# Fitting a minibinder to a MoaD/ThiS family protein

A surface that mixes exposed aromatic rings and aliphatic groups with positively charged side chains poses a chemical problem: a binder has to cover the oily parts without cutting polar groups off from water or a bonding partner. The target here, a MoaD/ThiS family protein from an Anaerolineae bacterium, presents such a surface to an 82-residue minibinder.

Target sequence: MNPFHPFPQSVDSALLQVGVRMANAMHVRVRIFATLLRHVPDLRPGTFLDMDLPQGATILDLIQRLQLPVEEVKVAFVNGRSRPFDWPLQEGDEVGLFPAIAGG

Starting binder: DKKYSNYFLYRMKIDEEDAYNLVKEIGFNDKTKKKAKEIAAEILGLPEGMTILYISYDEGTLFVIYRKNGKLYFDVVEILDQ

A model of the two together, with the target as the first chain:
Amino acid sequence: MNPFHPFPQSVDSALLQVGVRMANAMHVRVRIFATLLRHVPDLRPGTFLDMDLPQGATILDLIQRLQLPVEEVKVAFVNGRSRPFDWPLQEGDEVGLFPAIAGG
Amino acid sequence: DKKYSNYFLYRMKIDEEDAYNLVKEIGFNDKTKKKAKEIAAEILGLPEGMTILYISYDEGTLFVIYRKNGKLYFDVVEILDQ
Repeated sequence: MNPFHPFPQSVDSALLQVGVRMANAMHVRVRIFATLLRHVPDLRPGTFLDMDLPQGATILDLIQRLQLPVEEVKVAFVNGRSRPFDWPLQEGDEVGLFPAIAGG
Repeated sequence: DKKYSNYFLYRMKIDEEDAYNLVKEIGFNDKTKKKAKEIAAEILGLPEGMTILYISYDEGTLFVIYRKNGKLYFDVVEILDQ
């Protein structure tokens, strides 16, 4: 009998990972406008997309998580105010992402 | 012109800095100005007492920045029907 491993440590690690994930996640709602919708084909216009992000995630992290081309996103609003892409998001934030209008 | 009966309206109350940044970053499209004004009049009722600072329509989406009663608004309308 090996006394160094009397019981499974993997159970404790799994529980810690679940607890850390639940405690560190934040929930935001994202609305994606106009031509940016081409990159999110299953999203219906005018609807929010619910997103879970790590704590401390920024608008840029959100754009990248959505796999949107960063150069096509020209303005981001958070709770009705324009914010730079390095703006940290918080629990319950409502984000709007807008492209350039001069399409082509 | 068709009546627009199925759309989603998102309205933001913004300040002067937000308005200037929006116009600077999202740009102008004069090709759609007439159509955009028709849609805005029908859906938003933007006739009197309003100063339109920016208006554009592209592929079912209307963008309007306007001043009303000293306040600035940014309206986005996603039109869902023909």

All structures and binding outcomes here are computed predictions, and none has been measured. Each variant is built on and compared with the parent sequence, meaning the best design so far. Residues belong to the binder unless marked as the target's.

## 1. Asp58His

What happens when Asp58His puts an imidazole ring in place of an acid on strand 2?

Result: The variant ranks about level with the parent sequence, which is kept. Asp58 only grazes target Thr35 and Ile101, and histidine only grazes the threonine, so there seems little to lose in this pose. Ile26 gains a backbone hydrogen bond to target Ala102 without evident benefit.

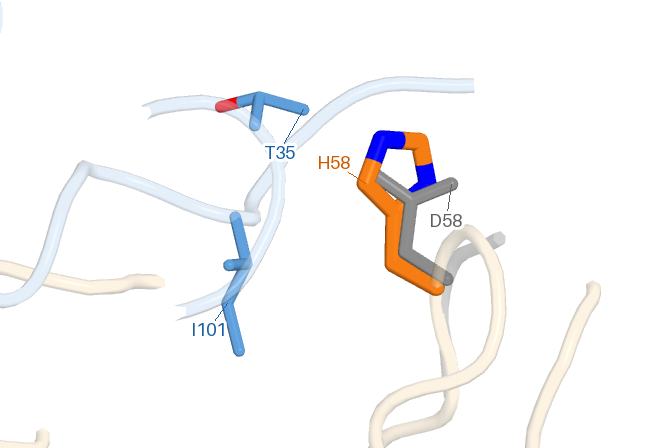
Asp58His near target Thr35 and Ile101, with the old side chain gray, the new one orange and target residues blue. Dashes in these pictures mark polar contacts in a single prediction; only those that persist from model to model count as bonds in the text.

## 2. Phe8Trp + Phe63Leu + Phe74Glu

How does the binder respond to Phe8Trp + Phe63Leu + Phe74Glu, on strands 1, 3 and 4?

Result: It ranks lower. In the parent sequence, Phe8 meets target Gly46, Phe63 covers target Ala34, Phe98 and Ile101, and Phe74 also touches target Phe98. The variant cannot be placed reliably. Trading aromatic cover for a smaller group and a charge may hurt, but no single replacement can be blamed.

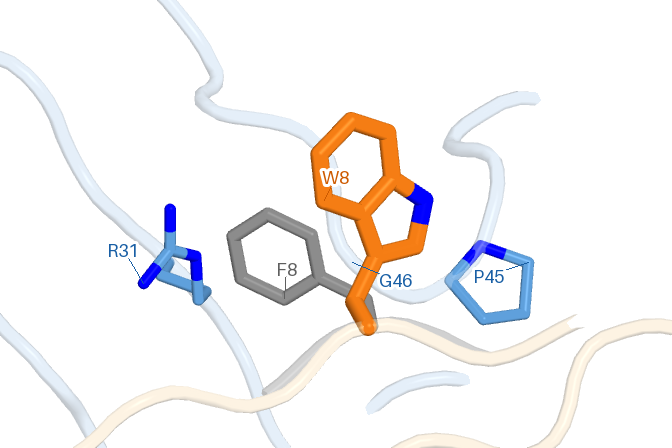
Phe8Trp laid onto the earlier design's pose, beside target Arg31, Pro45 and Gly46.

## 3. Thr61Val

Thr61Val exchanges a hydroxyl for a methyl on strand 3. What follows?

Result: The replacement is predicted to weaken binding. Thr61 rests against target Ala34, and although valine is similar in shape, the variant yields no trustworthy pose. The contacts do not explain the loss.

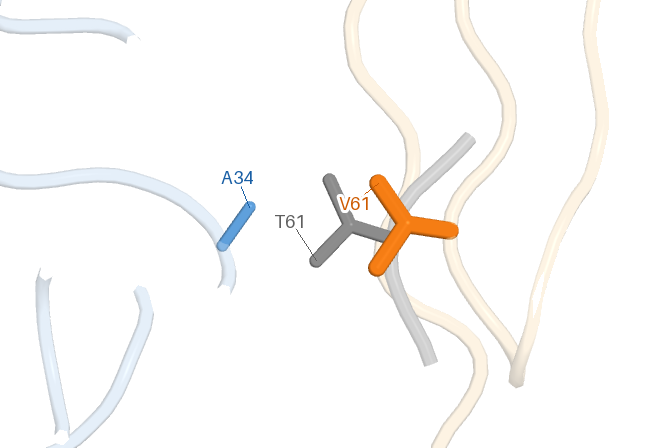
Thr61Val next to target Ala34.

## 4. Ile26Leu

Does moving a side-chain branch on helix 1, as Ile26Leu does, alter the ranking?

Result: The ranking hardly moves, and isoleucine stays. Leucine keeps the side-chain contact and backbone hydrogen bond with target Ile101. It gives up target Val75 but adds a backbone bond to target Ala102, perhaps an even trade.

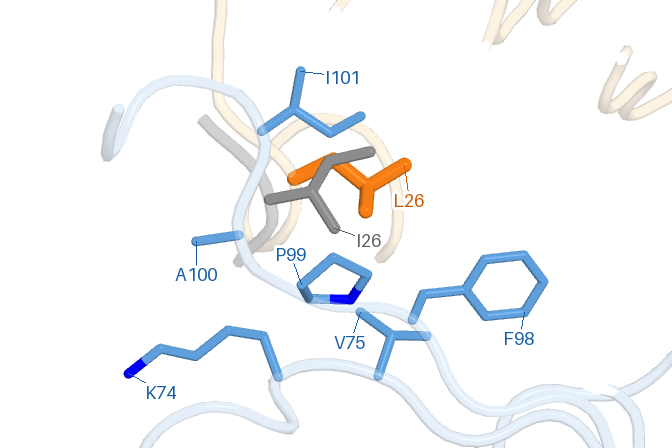
Ile26Leu among target Val75, Phe98, Pro99 and Ile101.

## 5. Met12Gln

What is the effect of Met12Gln, which turns a thioether into an amide on strand 1?

Result: This variant ranks far higher and becomes the parent sequence. Glutamine retains methionine's contact with target Phe77 and also reaches target Gly80. Its polar tip may better suit this border between an aromatic ring and a loop, though it makes no modelled hydrogen bond to the target. Meanwhile Tyr10 shifts from target Arg31 to target Phe98, which Phe63 leaves, and Asp18 loses a hydrogen bond to target Ser82.

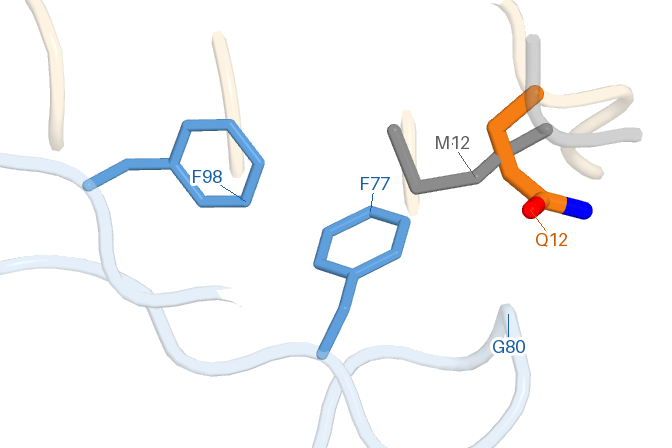
Met12Gln with target Phe77, Gly80 and Phe98.

## 6. Phe8Ser + Lys13Glu

Phe8Ser + Lys13Glu removes a ring and reverses a charge on strand 1. How does the pair fare?

Result: It is predicted to strengthen binding greatly, and both replacements are carried forward. Phe8 lay against target Gly46, whereas serine only skims target Arg31 and Gly46. Position 13 hardly reaches target Gly80 either way. The gains appear elsewhere: Ile26 now engages target Val75 and Pro99, and Phe28 meets target Ile101. The binder may settle differently, but the share of each replacement is unknown.

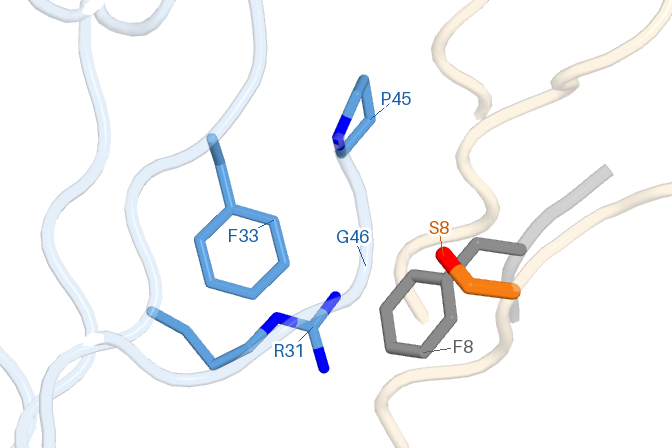
Phe8Ser near target Arg31, Phe33, Pro45 and Gly46.

## 7. Leu22Glu

What does Leu22Glu do by bringing a carboxylate to helix 1?

Result: The variant ranks far lower. Leu22 sits against target Val75 and Phe77, and with glutamate no dependable pose emerges. A likely reason is the cost of stripping water from a charge against a nonpolar patch.

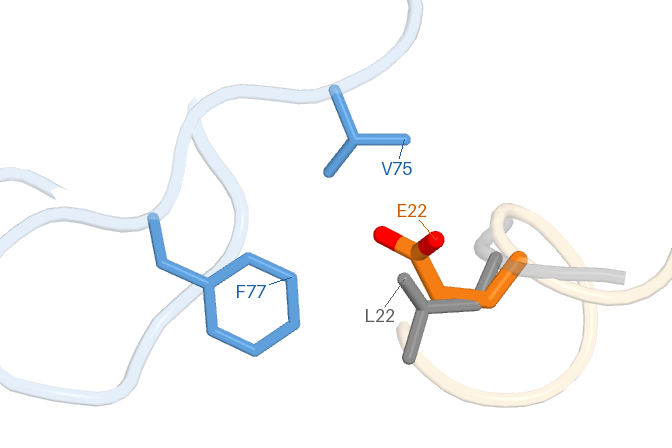
Leu22Glu facing target Val75 and Phe77.

## 8. Ile26Leu + Asp58His

How does Ile26Leu + Asp58His behave in the current parent sequence?

Result: Predicted binding weakens sharply. By now Asp58 touches target Ile101 and Ala102 and hydrogen-bonds to the latter's backbone, while histidine keeps only the isoleucine contact. Leu26 gains a backbone bond to target Ala102 but leaves target Val75 and Pro99, and Phe28 loses target Ile101. Replacements that were separately neutral seem to have more to disturb here.

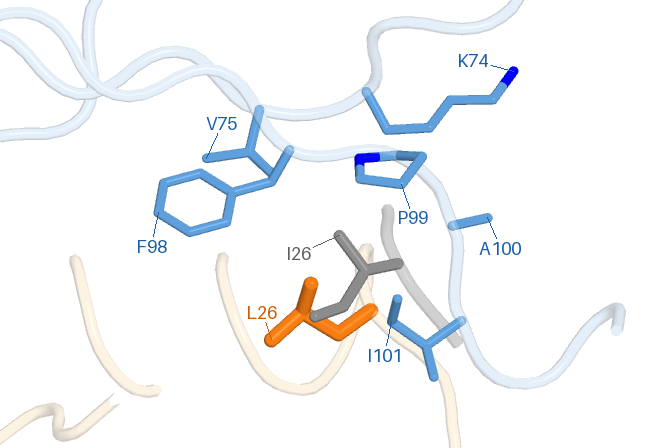
Ile26Leu beside target Val75, Pro99, Ala100 and Ile101.

## 9. Tyr10Phe

Where does Tyr10Phe, which removes a hydroxyl from strand 1, rank?

Result: It ranks far lower than the parent sequence. Either ring touches target Arg31, Phe33 and Phe98, so local contacts offer no explanation. The effect may be indirect: Asn21 loses its hydrogen bond to target Ser82 and Ile26 leaves target Val75 and Pro99, although Glu78 gains target Pro45.

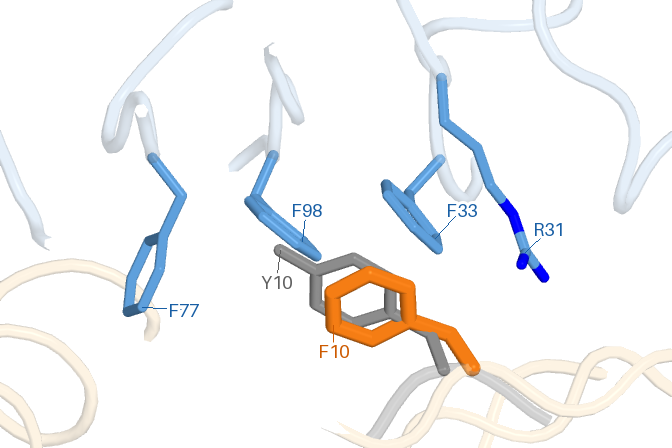
Tyr10Phe amid target Arg31, Phe33, Phe77 and Phe98.

## 10. Tyr10Phe + Asp18Glu

What if a longer acid on helix 1 is included, giving Tyr10Phe + Asp18Glu?

Result: This pair also ranks far lower. Glu18 preserves aspartate's salt bridge to target Arg81 and hydrogen bond to the backbone of target Ser82, but Phe10 loses target Arg31. Asn21, Glu25 and Ile26 part from target Ser82, Lys74 and Pro99, respectively. New contacts from Phe63 and Glu78 apparently do not compensate.

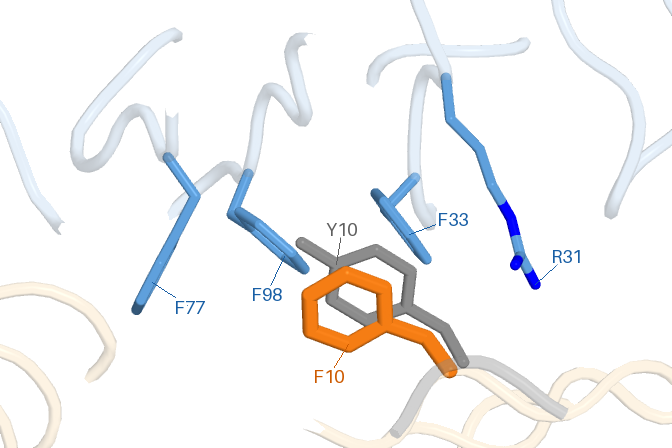
Tyr10Phe with target Arg31, Phe33, Phe77 and Phe98.

## 11. Ile26Leu

What does Ile26Leu do alone in this parent sequence?

Result: It is predicted to weaken binding greatly. Leucine holds the backbone bond to target Ile101 but loses the side-chain fit against target Val75, Pro99 and Ile101. Phe28 and Asp58 also lose contacts with that target loop, while Phe63 and Glu78 gain others elsewhere. The contrast with variant 4 suggests that branching matters more once isoleucine nestles against target Pro99.

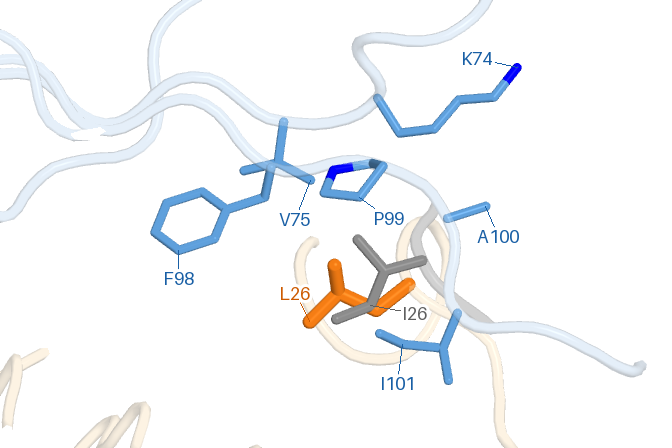
Ile26Leu near target Lys74, Val75, Pro99 and Ile101.

## 12. Leu80Ile

How does Leu80Ile, in a loop near the binder's C terminus, compare?

Result: The variant ranks lower. Both side chains touch target Pro45, which Glu78 now also reaches. However, Glu25 loses target Lys74 and Ile26 loses target Val75 and Pro99, hinting that the new branch point shifts how helix 1 sits.

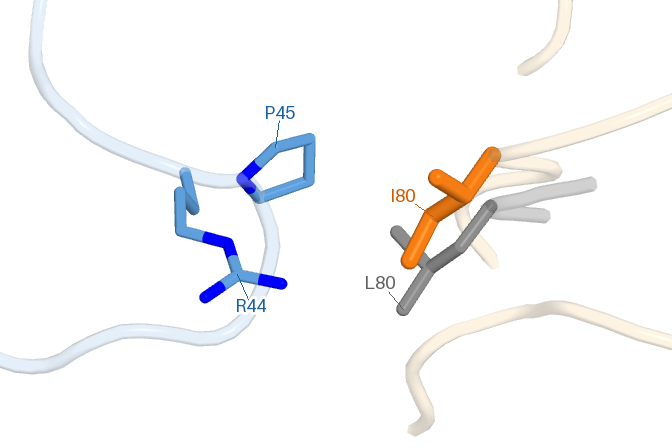
Leu80Ile beside target Arg44 and Pro45.

## 13. Glu59Ser

Glu59Ser makes an acidic loop residue small and neutral. What is the outcome?

Result: Binding is predicted to weaken. Glu59 forms a salt bridge with target Arg38, whereas serine finds no lasting contact, and Ile26 and Phe28 lose nonpolar contacts too. A new salt bridge from Glu78 to target Arg31 does not seem to cover these losses.

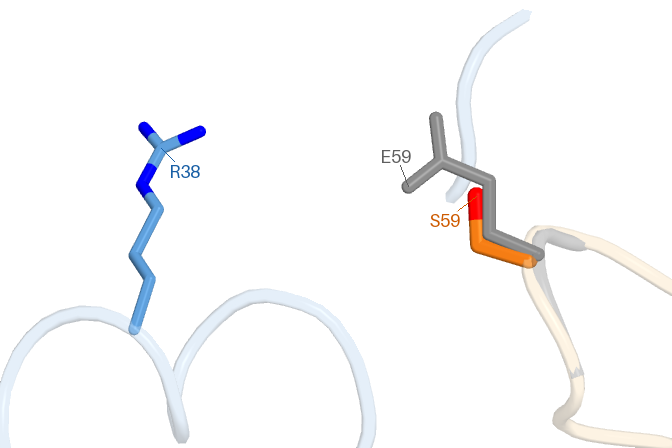
Glu59Ser with target Arg38.

## 14. Asp15Glu + Glu59His

What comes of the loop replacements Asp15Glu + Glu59His?

Result: Together they rank lower. The longer Glu15 lies against target Arg81, which aspartate only brushed, and Glu78 pairs with target Arg31. But His59 lacks the salt bridge to target Arg38, Ile26 leaves target Pro99, and Phe28 and Ser56 leave target Ile101. Alongside variant 13, this suggests a preference for an acid at position 59.

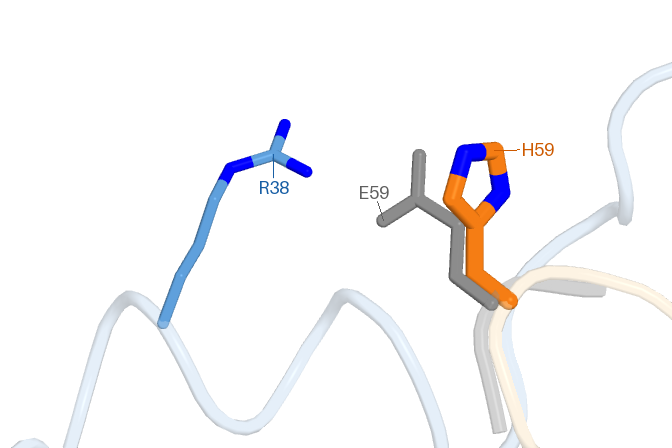
Glu59His with target Arg38.

## 15. Tyr10Phe + Asp58His + Phe63Trp

How does Tyr10Phe + Asp58His + Phe63Trp, spanning strands 1 to 3, perform?

Result: It ranks higher, and all three replacements enter the parent sequence. Phe63 touched only target Ile101, but tryptophan's broad indole spans target Ala34, Phe98, Pro99 and Ile101. Phe10 keeps tyrosine's partners, and His58 stays against target Ile101 and Ala102 without aspartate's hydrogen bond. Among other shifts, Ile26 leaves target Pro99. Since Tyr10Phe alone ranks far lower and Asp58His was neutral in the starting binder, Trp63 is the plausible source of the gain, though no variant isolates it.

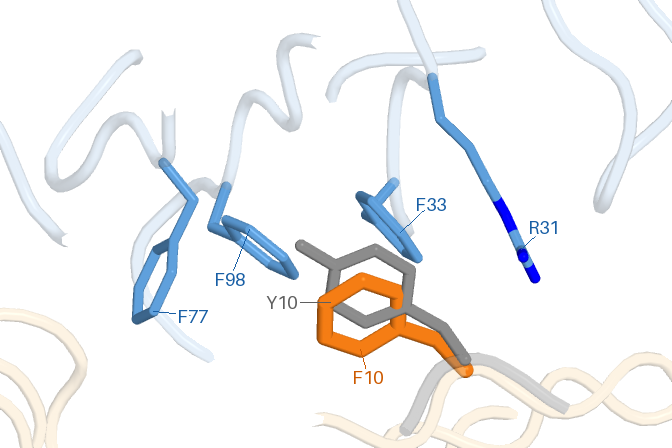
Tyr10Phe beside target Arg31, Phe33, Phe77 and Phe98.

## 16. Ile26Met + Trp63Leu + Leu80Phe

Ile26Met + Trp63Leu + Leu80Phe reshapes three hydrophobic side chains. Where does it land?

Result: It ranks far lower. Leu63 retains only target Ile101 among tryptophan's partners. Met26 moves to target Val75, abandoning both contact and backbone bond with target Ile101, while Phe80 stays on target Pro45. Ser8 and Asn29 gain hydrogen bonds as Asn21, Glu25 and Phe28 lose contacts. Poorer cover of the target's Phe98 to Ile101 stretch may be responsible, but the replacements cannot be separated.

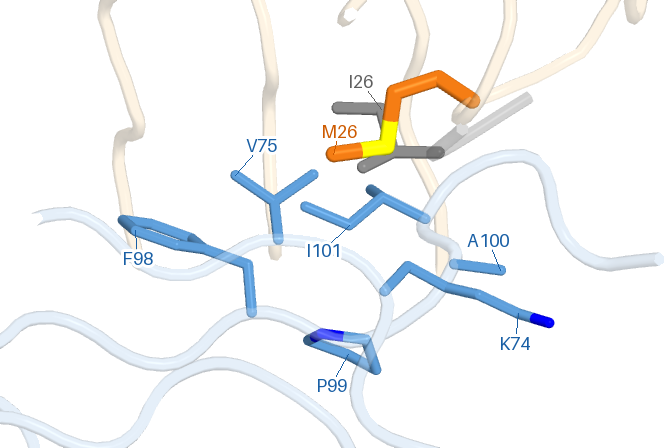
Ile26Met among target Val75, Phe98, Pro99 and Ile101.

## 17. Asp18Glu + Asn21His + Ile26Leu

What happens when helix 1 takes Asp18Glu + Asn21His + Ile26Leu?

Result: Predicted binding is essentially unchanged, so the parent sequence stands. Glu18 maintains the links to target Arg81 and Ser82, whereas His21 loses asparagine's hydrogen bond to that serine. Leu26 keeps its hold on target Ile101 and adds target Val75. Leucine may be tolerated because, as in variant 4, the isoleucine it replaces has no contact with target Pro99 to lose, although the other replacements could mask a cost.

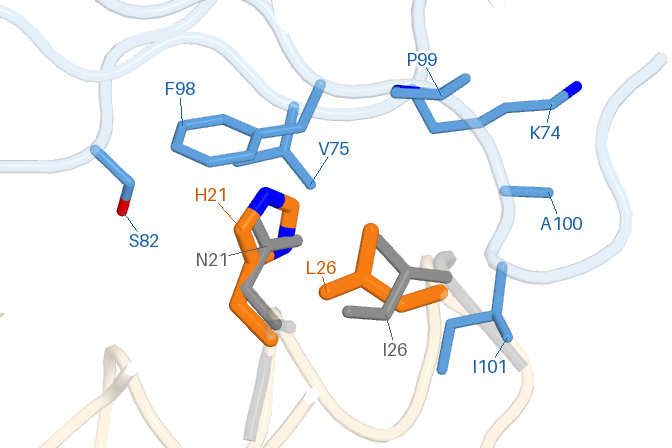
Ile26Leu and Asn21His with target Val75, Ser82, Pro99 and Ile101.

## What this target wants from a binder

The best design is variant 15, which ranks far higher than the start and has a confidently predicted interface. It carries Phe8Ser + Tyr10Phe + Met12Gln + Lys13Glu + Asp58His + Phe63Trp.

Final binder: DKKYSNYSLFRQEIDEEDAYNLVKEIGFNDKTKKKAKEIAAEILGLPEGMTILYISYHEGTLWVIYRKNGKLYFDVVEILDQ

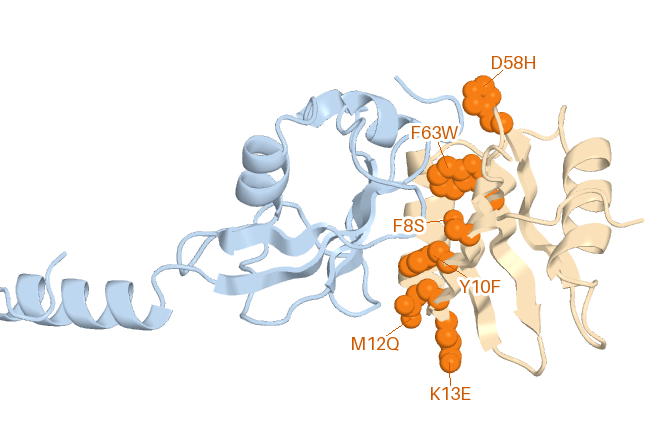
The final complex, with the target pale blue, the binder pale orange and side chains that differ from the start as orange spheres.

The predictions favor a nonpolar center with closely matched shapes. Aromatic rings at binder positions 10, 63 and 74, helped by Val76, cover the region around target Phe33 and Phe98, with tryptophan at 63 extending to target Pro99 and Ile101. Leu22 covers target Val75 and Phe77, Ile26 holds target Ile101 through both side chain and backbone, and Leu80 meets target Pro45.

Around that center, they favor polar side chains: glutamine at 12 beside target Phe77 and Gly80, acids at 15 and 18 for target Arg81, and glutamate at 59 for target Arg38. Ser8 and Glu13 are favored as a pair despite little direct contact.

They disfavor an acid at 22, loss of the acid at 59, valine at 61 and isoleucine at 80, and both combinations containing leucine at 63 rank lower. Even conservative replacements depend on their setting: Ile26Leu ranges from neutral to very costly, and Tyr10Phe is favored only in the company of His58 and Trp63.